Designing a nanobody against an HMA domain

The target is an HMA (heavy-metal-associated) domain-containing protein, of which this sequence may be a single domain. The site lies mostly on its strands, where many positively charged lysines sit among hydrophobic side chains, and extends onto neighbouring loop and helix residues.

Target sequence: MEKAILQLETLSCPSCMQKIEGALKSVNGIDKDSIKVLFNSSKVKINFDSAVTSIEEIQKAIENVGYPVLKAKVKAA

Starting nanobody: QVQLVESGGGLVQAGGSLRLSCAASRSISSDSWWGWYRQAPGKQRELVADIFDDGYIEYADSVKGRFTIARDNAKNTAYLQMNSLKPEDTAVYYCNADSFSLPDGDLWGQGTQVTVSS

Predicted complex (target, then binder):
Amino acid sequence: MEKAILQLETLSCPSCMQKIEGALKSVNGIDKDSIKVLFNSSKVKINFDSAVTSIEEIQKAIENVGYPVLKAKVKAA
Amino acid sequence: QVQLVESGGGLVQAGGSLRLSCAASRSISSDSWWGWYRQAPGKQRELVADIFDDGYIEYADSVKGRFTIARDNAKNTAYLQMNSLKPEDTAVYYCNADSFSLPDGDLWGQGTQVTVSS
């Protein structure tokens, strides 16, 4: 499992959190219980299996629902 | 439990300067991520500046060229130098810190008021 922290553009509404969480839950290889969307800092925290998915796929999933990712950091667990 | 404490806010005239400080009660980690956010009445909390463990720095367009973020890892402190202040910079300024050792959230200070009078 690897850990990711993604900085998004400022989130403008609370419903954005559920859209982002829902998009991430549909990605294979995500630890669904690890998903944290931090509204006030506009960040996403997530654990994933790098053998199944990638930081690029995670970033794409968030951007596909309309939330640009400014920077992502990844660390091995 | 790590706590963040902001200082350096206050009332200042337009064109003036303030330096905000944010001290952590203990070391976070070498891969920490520091940020300054602000929230004006009736508006969303917005990113002002952040500084990453690799030295990458990001500024909001509205403050670029006027504000400078810095960090001092030995003191567990982040700074925001605010120059050429404008009335629209009036807000509560919040320090934020994060790292991979904080899986369930990030750290926030209590906020410090900055008021820029015309």

Nothing here is measured: the structures are computed, and the effect of each change is inferred from the predicted interface. Numbering runs sequentially along each chain and follows no antibody scheme. Every change is made in the binder, on the best design so far, called the template.

1. Q: What does p.Asp104Gln do in CDR3? A: The mutant is predicted to bind better and becomes the template. Aspartate only grazes target Lys36 and Leu38, and glutamine only Lys36, so local contacts explain little. Elsewhere, binder Trp33 gains packing against target Lys43 and Lys71, while binder Asp31 trades its salt bridge with target Lys75 for a backbone hydrogen bond to Lys73.

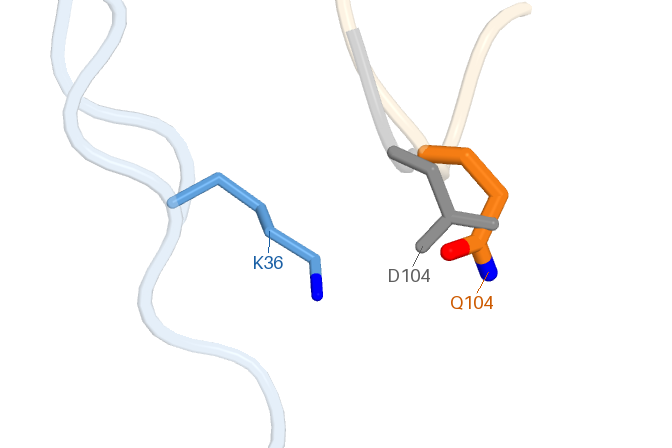
The change p.Asp104Gln beside target Lys36, with the old side chain gray, the new one orange and target residues blue. Each close-up shows one of several predicted models, with close polar atoms joined by dashes; the description keeps to bonds found in a majority of the models.

2. Q: How does p.Trp33Phe fare in CDR1? A: The modelled interface deteriorates, so tryptophan stays. Its broad ring system covers target Ile5, Leu6, Gln7, Lys43, Lys71 and Lys73, whereas phenylalanine reaches only Ile5 and Lys73. Binder Asn96 also loses its hydrogen bond to target Lys43, so the cost may lie partly in disturbed neighbours.

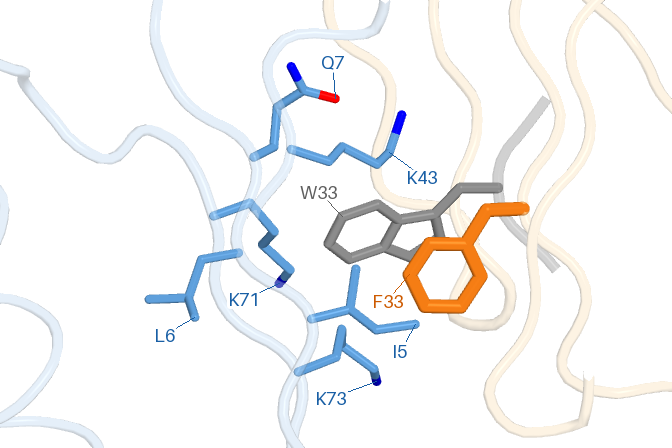
The change p.Trp33Phe among target Ile5, Leu6, Gln7, Lys43, Lys71 and Lys73.

3. Q: What follows from p.Glu58Phe in CDR2? A: The modelled interface improves, and this mutant is the new template. Glutamate merely brushes target Leu70, but phenylalanine packs against it, plausibly a better match for an exposed hydrophobic side chain. The binder's framework also engages target Gln7, through a hydrogen bond from Tyr37 and packing from Leu47.

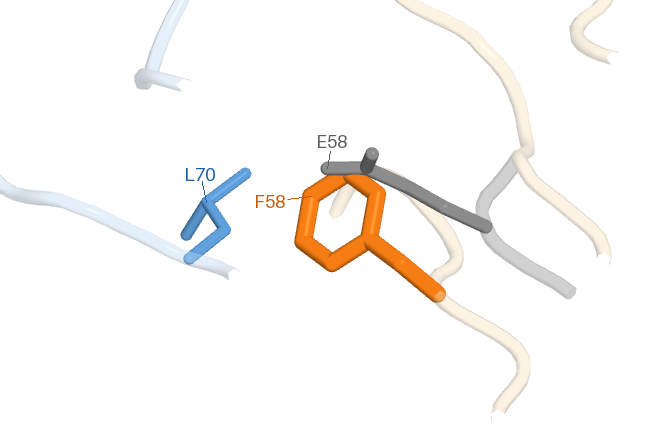
The change p.Glu58Phe beside target Leu70.

4. Q: What happens with p.Gly105Phe in CDR3? A: It is predicted to be harmful and is dropped. Glycine makes a backbone hydrogen bond to target Lys45, which phenylalanine only skims. The bulky ring may push the loop out of its bonding position.

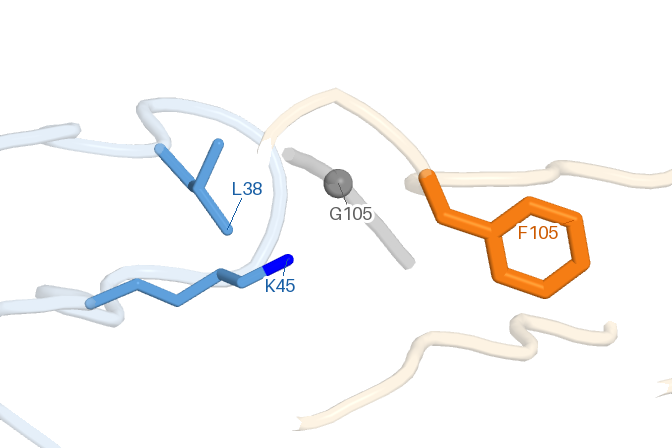
The change p.Gly105Phe near target Leu38 and Lys45.

5. Q: And a smaller side chain there, p.Gly105Ala? A: This mutant is predicted to bind more weakly too, and glycine stays. The backbone bond to target Lys45 disappears, and alanine finds no lasting contact. Since even a methyl group is costly, the loop probably depends on glycine's compactness or backbone freedom.

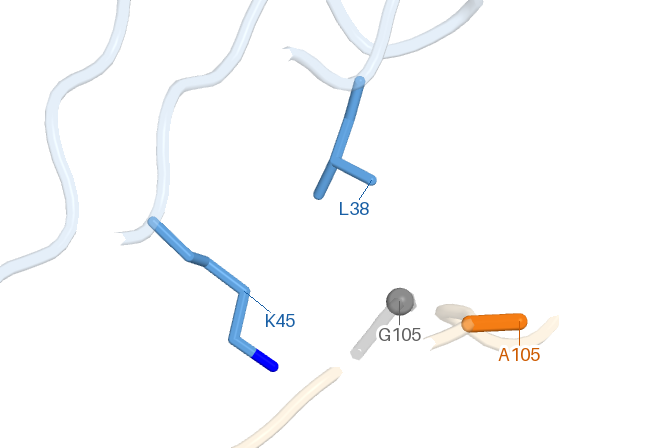
The change p.Gly105Ala near target Leu38 and Lys45.

6. Q: What does adding a hydroxyl through p.Phe100Tyr do in CDR3? A: The mutant is predicted to bind worse, leaving the template as it is. Phenylalanine lies across two target strands, touching Lys3, Ala4 and Ile5 on one and Lys73, Val74 and Lys75 on the other. Tyrosine loses Lys73 and Val74, suggesting that its polar tip fits this patch poorly.

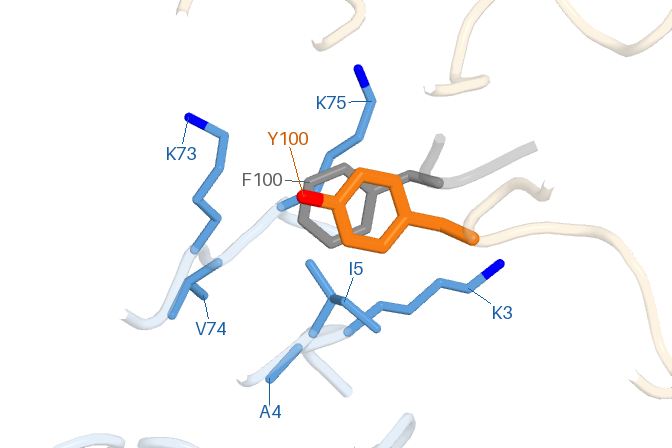
The change p.Phe100Tyr among target Lys3, Ala4, Ile5, Lys73, Val74 and Lys75.

7. Q: How does p.Phe52Asp + p.Leu102Phe + p.Pro103Leu turn out? A: The combination is predicted to be harmful and is set aside. In CDR2, position 52 exchanges packing on target Lys71 and Lys73 for a salt bridge to Lys73, and binder Asp54 loses its bridge to Lys71. In CDR3, position 102 keeps its backbone bond to target Lys45, while 103 loses a faint contact there. Lysine's long hydrocarbon stem may favor a ring at 52, but the three effects cannot be separated.

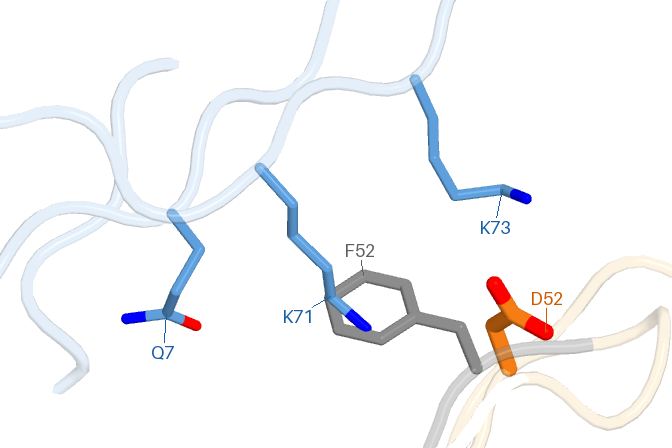
The change p.Phe52Asp near target Gln7, Lys71 and Lys73.

8. Q: What about p.Ile28Leu + p.Gln104Asp, which restores the original aspartate? A: The pair is predicted to be helpful, and both changes enter the template. Neither residue at CDR1 position 28 holds a contact with the target, and both residues at 104 only graze target Lys36 and Leu38. The contacts do not explain the gain, and glutamine's earlier advantage may depend on its surroundings.

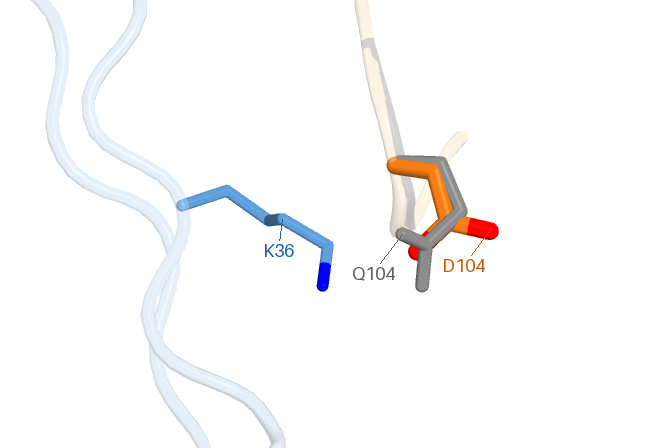
The change p.Gln104Asp beside target Lys36.

9. Q: What comes of p.Asp54Phe + p.Tyr56Thr + p.Pro103Leu? A: The modelled interface deteriorates, and none is kept. In the template's CDR2, Asp54 pairs with the charge of target Lys71 while Tyr56 rests against that lysine, and neither replacement keeps a stable contact. Binder Leu103 only brushes the target. Losing this grip is a plausible cause, even though binder Asp50 picks up a salt bridge to Lys71.

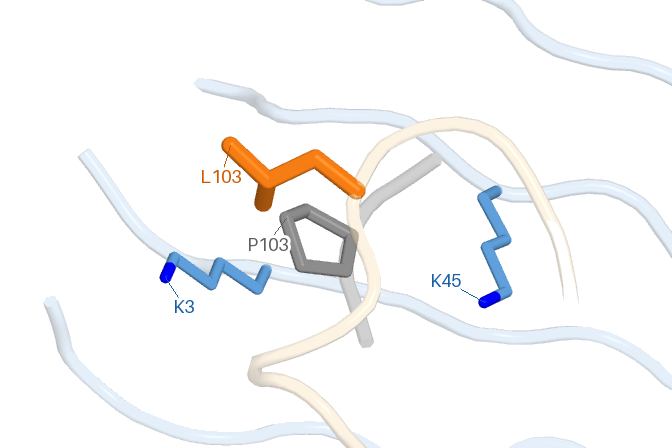
The change p.Pro103Leu near target Lys3 and Lys45.

10. Q: What is the effect of p.Phe58Val in CDR2? A: The mutant is predicted to bind far more weakly, so phenylalanine remains. Valine scarcely reaches target Leu70, against which the ring packs, and framework contacts with target Gln7, Thr10 and Phe39 are lost. Hydrophobic character alone appears insufficient without the ring's reach and shape.

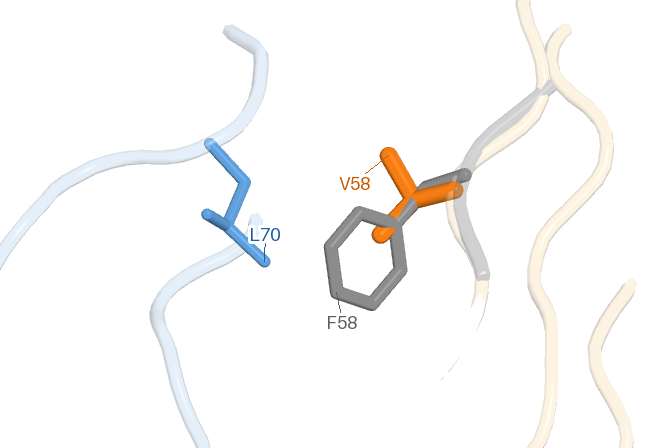
The change p.Phe58Val beside target Leu70.

11. Q: How does p.Trp33Met + p.Asp53Glu + p.Leu102Tyr fare, with one change in each CDR? A: It is predicted to bind more tightly, and all three are carried forward. Methionine replaces tryptophan's packing on target Ile5 and Lys73 with light touches there and at Gln7 and Lys43. Binder Glu53 preserves the salt bridge to target Lys73, and binder Tyr102 the backbone bond to target Lys45. These contacts offer no clear reason for the gain, and no single change can be credited.

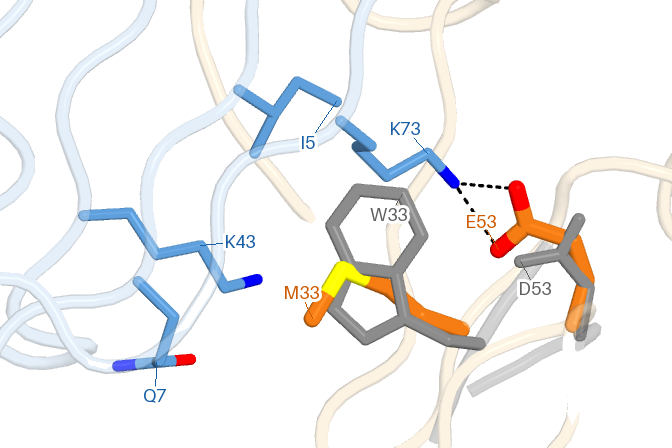
The changes p.Trp33Met + p.Asp53Glu among target Ile5, Gln7, Lys43 and Lys73.

12. Q: What does p.Asn96Arg do in CDR3? A: The modelled interface deteriorates sharply, and asparagine is retained. Its hydrogen bond to target Lys43 gives way to an arginine pressed against that lysine. Repulsion between the two positive charges is the likely penalty, on top of the lost bond.

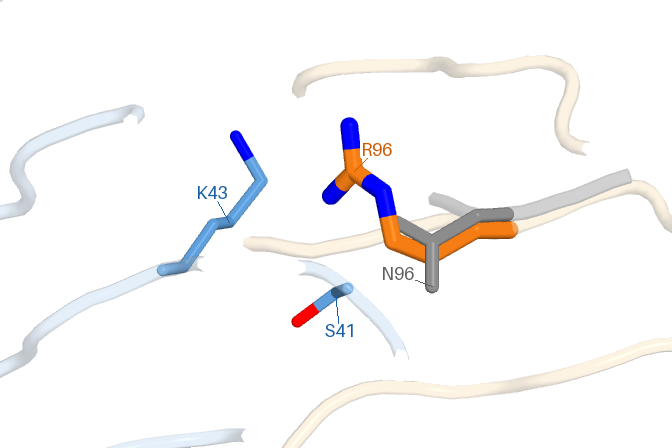
The change p.Asn96Arg near target Ser41 and Lys43.

13. Q: What happens with p.Phe100Asn + p.Asp104Glu + p.Gly105Asn, all in CDR3? A: This mutant is predicted to bind much worse and is discarded. The broad packing of binder Phe100 shrinks to a hydrogen bond with target Lys3. Binder Asp104, which in this template forms a salt bridge with target Lys36, becomes a glutamate with no steady partner, and position 105 loses its backbone bond to target Lys45. Any of these losses could contribute.

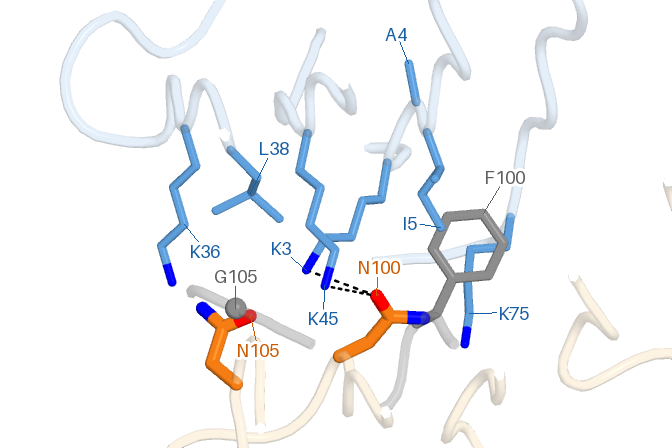
The changes p.Phe100Asn + p.Gly105Asn among target Lys3, Ala4, Ile5, Lys36, Leu38, Lys45 and Lys75.

14. Q: What about p.Asp50Glu + p.Phe58Gln in CDR2? A: Together they are predicted to be harmful, and the template stands. Position 50 moves from packing on target Gln7 to a salt bridge with Lys43, while glutamine at 58 keeps only a glancing contact with target Leu70. The new charge pair may fail to make up for the missing ring.

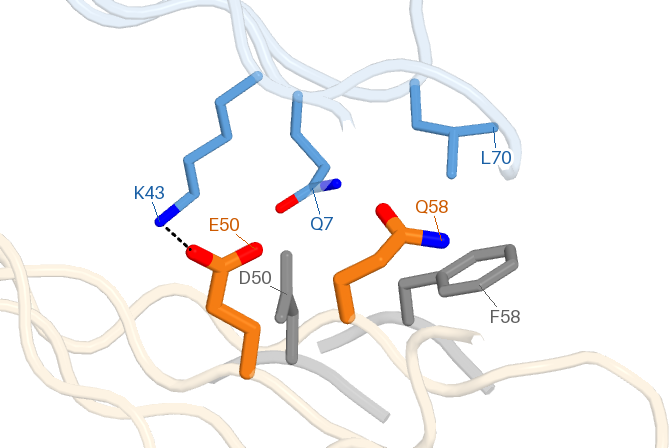
The changes p.Asp50Glu + p.Phe58Gln near target Gln7, Lys43 and Leu70.

15. Q: What follows from p.Asp50Thr + p.Tyr56Thr + p.Gly105Leu? A: The mutant is predicted to bind far worse, and nothing is carried forward. Position 50 loosens its contact with target Gln7. Position 56 gives up packing on target Lys71 and a hydrogen bond to the backbone of Leu70, bonding to Lys73 instead. Binder Leu105 keeps the backbone bond to target Lys45, so that bond alone does not secure the interface, and the blame cannot be divided.

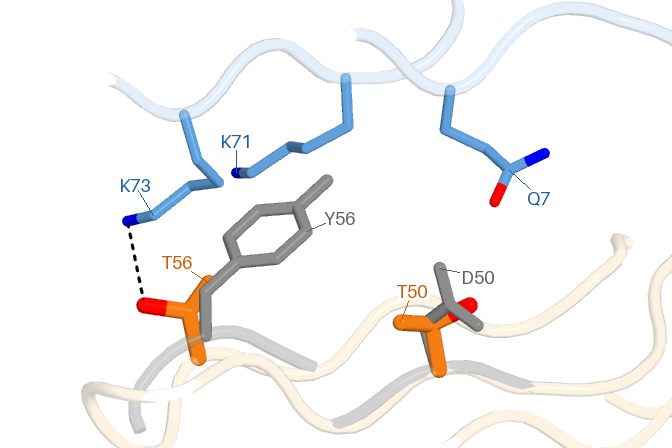
The changes p.Tyr56Thr + p.Asp50Thr near target Gln7, Lys71 and Lys73, with the old binder laid onto the new pose.

16. Q: How does p.Asp98Gln + p.Asp104Asn turn out in CDR3? A: It is predicted to bind more weakly, so both aspartates stay. Binder Asp98 forms salt bridges with target Lys43 and Lys45, whereas glutamine offers packing and a hydrogen bond to Lys45. Asparagine at 104 loses the bridge to target Lys36. Neutral amides seem a poorer match for these lysines, although neither change is tested alone here.

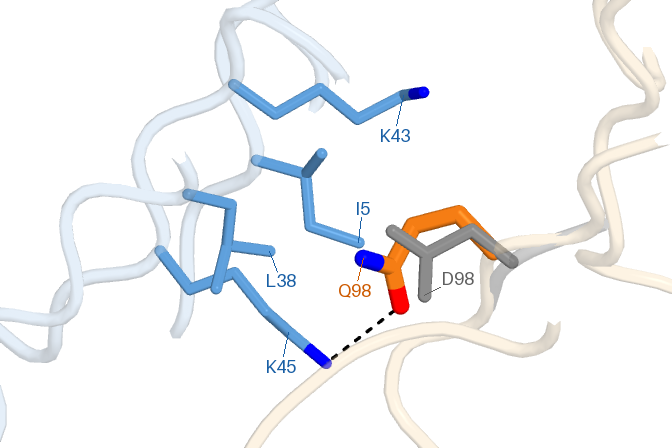
The change p.Asp98Gln among target Ile5, Leu38, Lys43 and Lys45.

17. Q: What does p.Phe58Glu, a return to the starting residue, do now? A: It is predicted to be very harmful and is not kept. Glutamate still packs against target Leu70, so the contacts alone do not explain the drop. A charged side chain is presumably a poorer partner for leucine than an aromatic ring is.

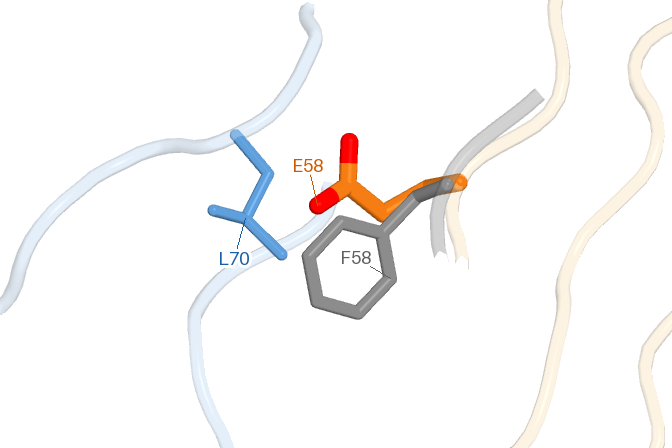
The change p.Phe58Glu beside target Leu70.

The best design overall is mutant 11, which is predicted to bind far better than the starting nanobody and has a confidently modelled interface. It carries p.Ile28Leu + p.Trp33Met + p.Asp53Glu + p.Glu58Phe + p.Leu102Tyr.

Final sequence: QVQLVESGGGLVQAGGSLRLSCAASRSLSSDSMWGWYRQAPGKQRELVADIFEDGYIFYADSVKGRFTIARDNAKNTAYLQMNSLKPEDTAVYYCNADSFSYPDGDLWGQGTQVTVSS

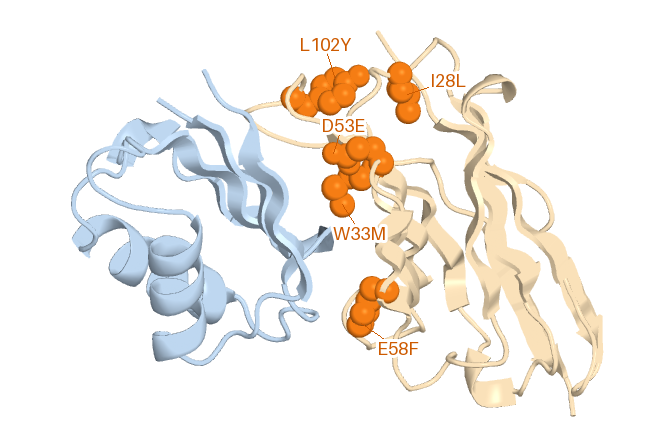
The final complex, with the target pale blue, the binder pale orange and side chains that differ from the start as orange spheres.

What does this target want from a binder? The predictions favor aromatic packing on its hydrophobic patches, surrounded by acidic and polar partners for its lysines. Single changes give the firmest support to binder Phe58 against target Leu70, binder Phe100 across the strands bearing target Ile5 and Val74, a neutral hydrogen-bonding Asn96 facing target Lys43, and glycine at binder position 105 beside target Lys45.

Combined changes suggest, less directly, keeping binder Phe52, Asp54 and Tyr56 around target Lys71, and binder Asp98 between target Lys43 and Lys45. In the final model, binder Glu53, Asp104 and Asp106 add further salt bridges, while the framework's Tyr37 and Trp108 cover target Ser41.

The predictions disfavor arginine at binder position 96, a side chain at 105, tyrosine at 100, and valine or glutamate at 58. Position 33 follows no simple size rule, since phenylalanine is predicted to be harmful there while methionine is part of the best design.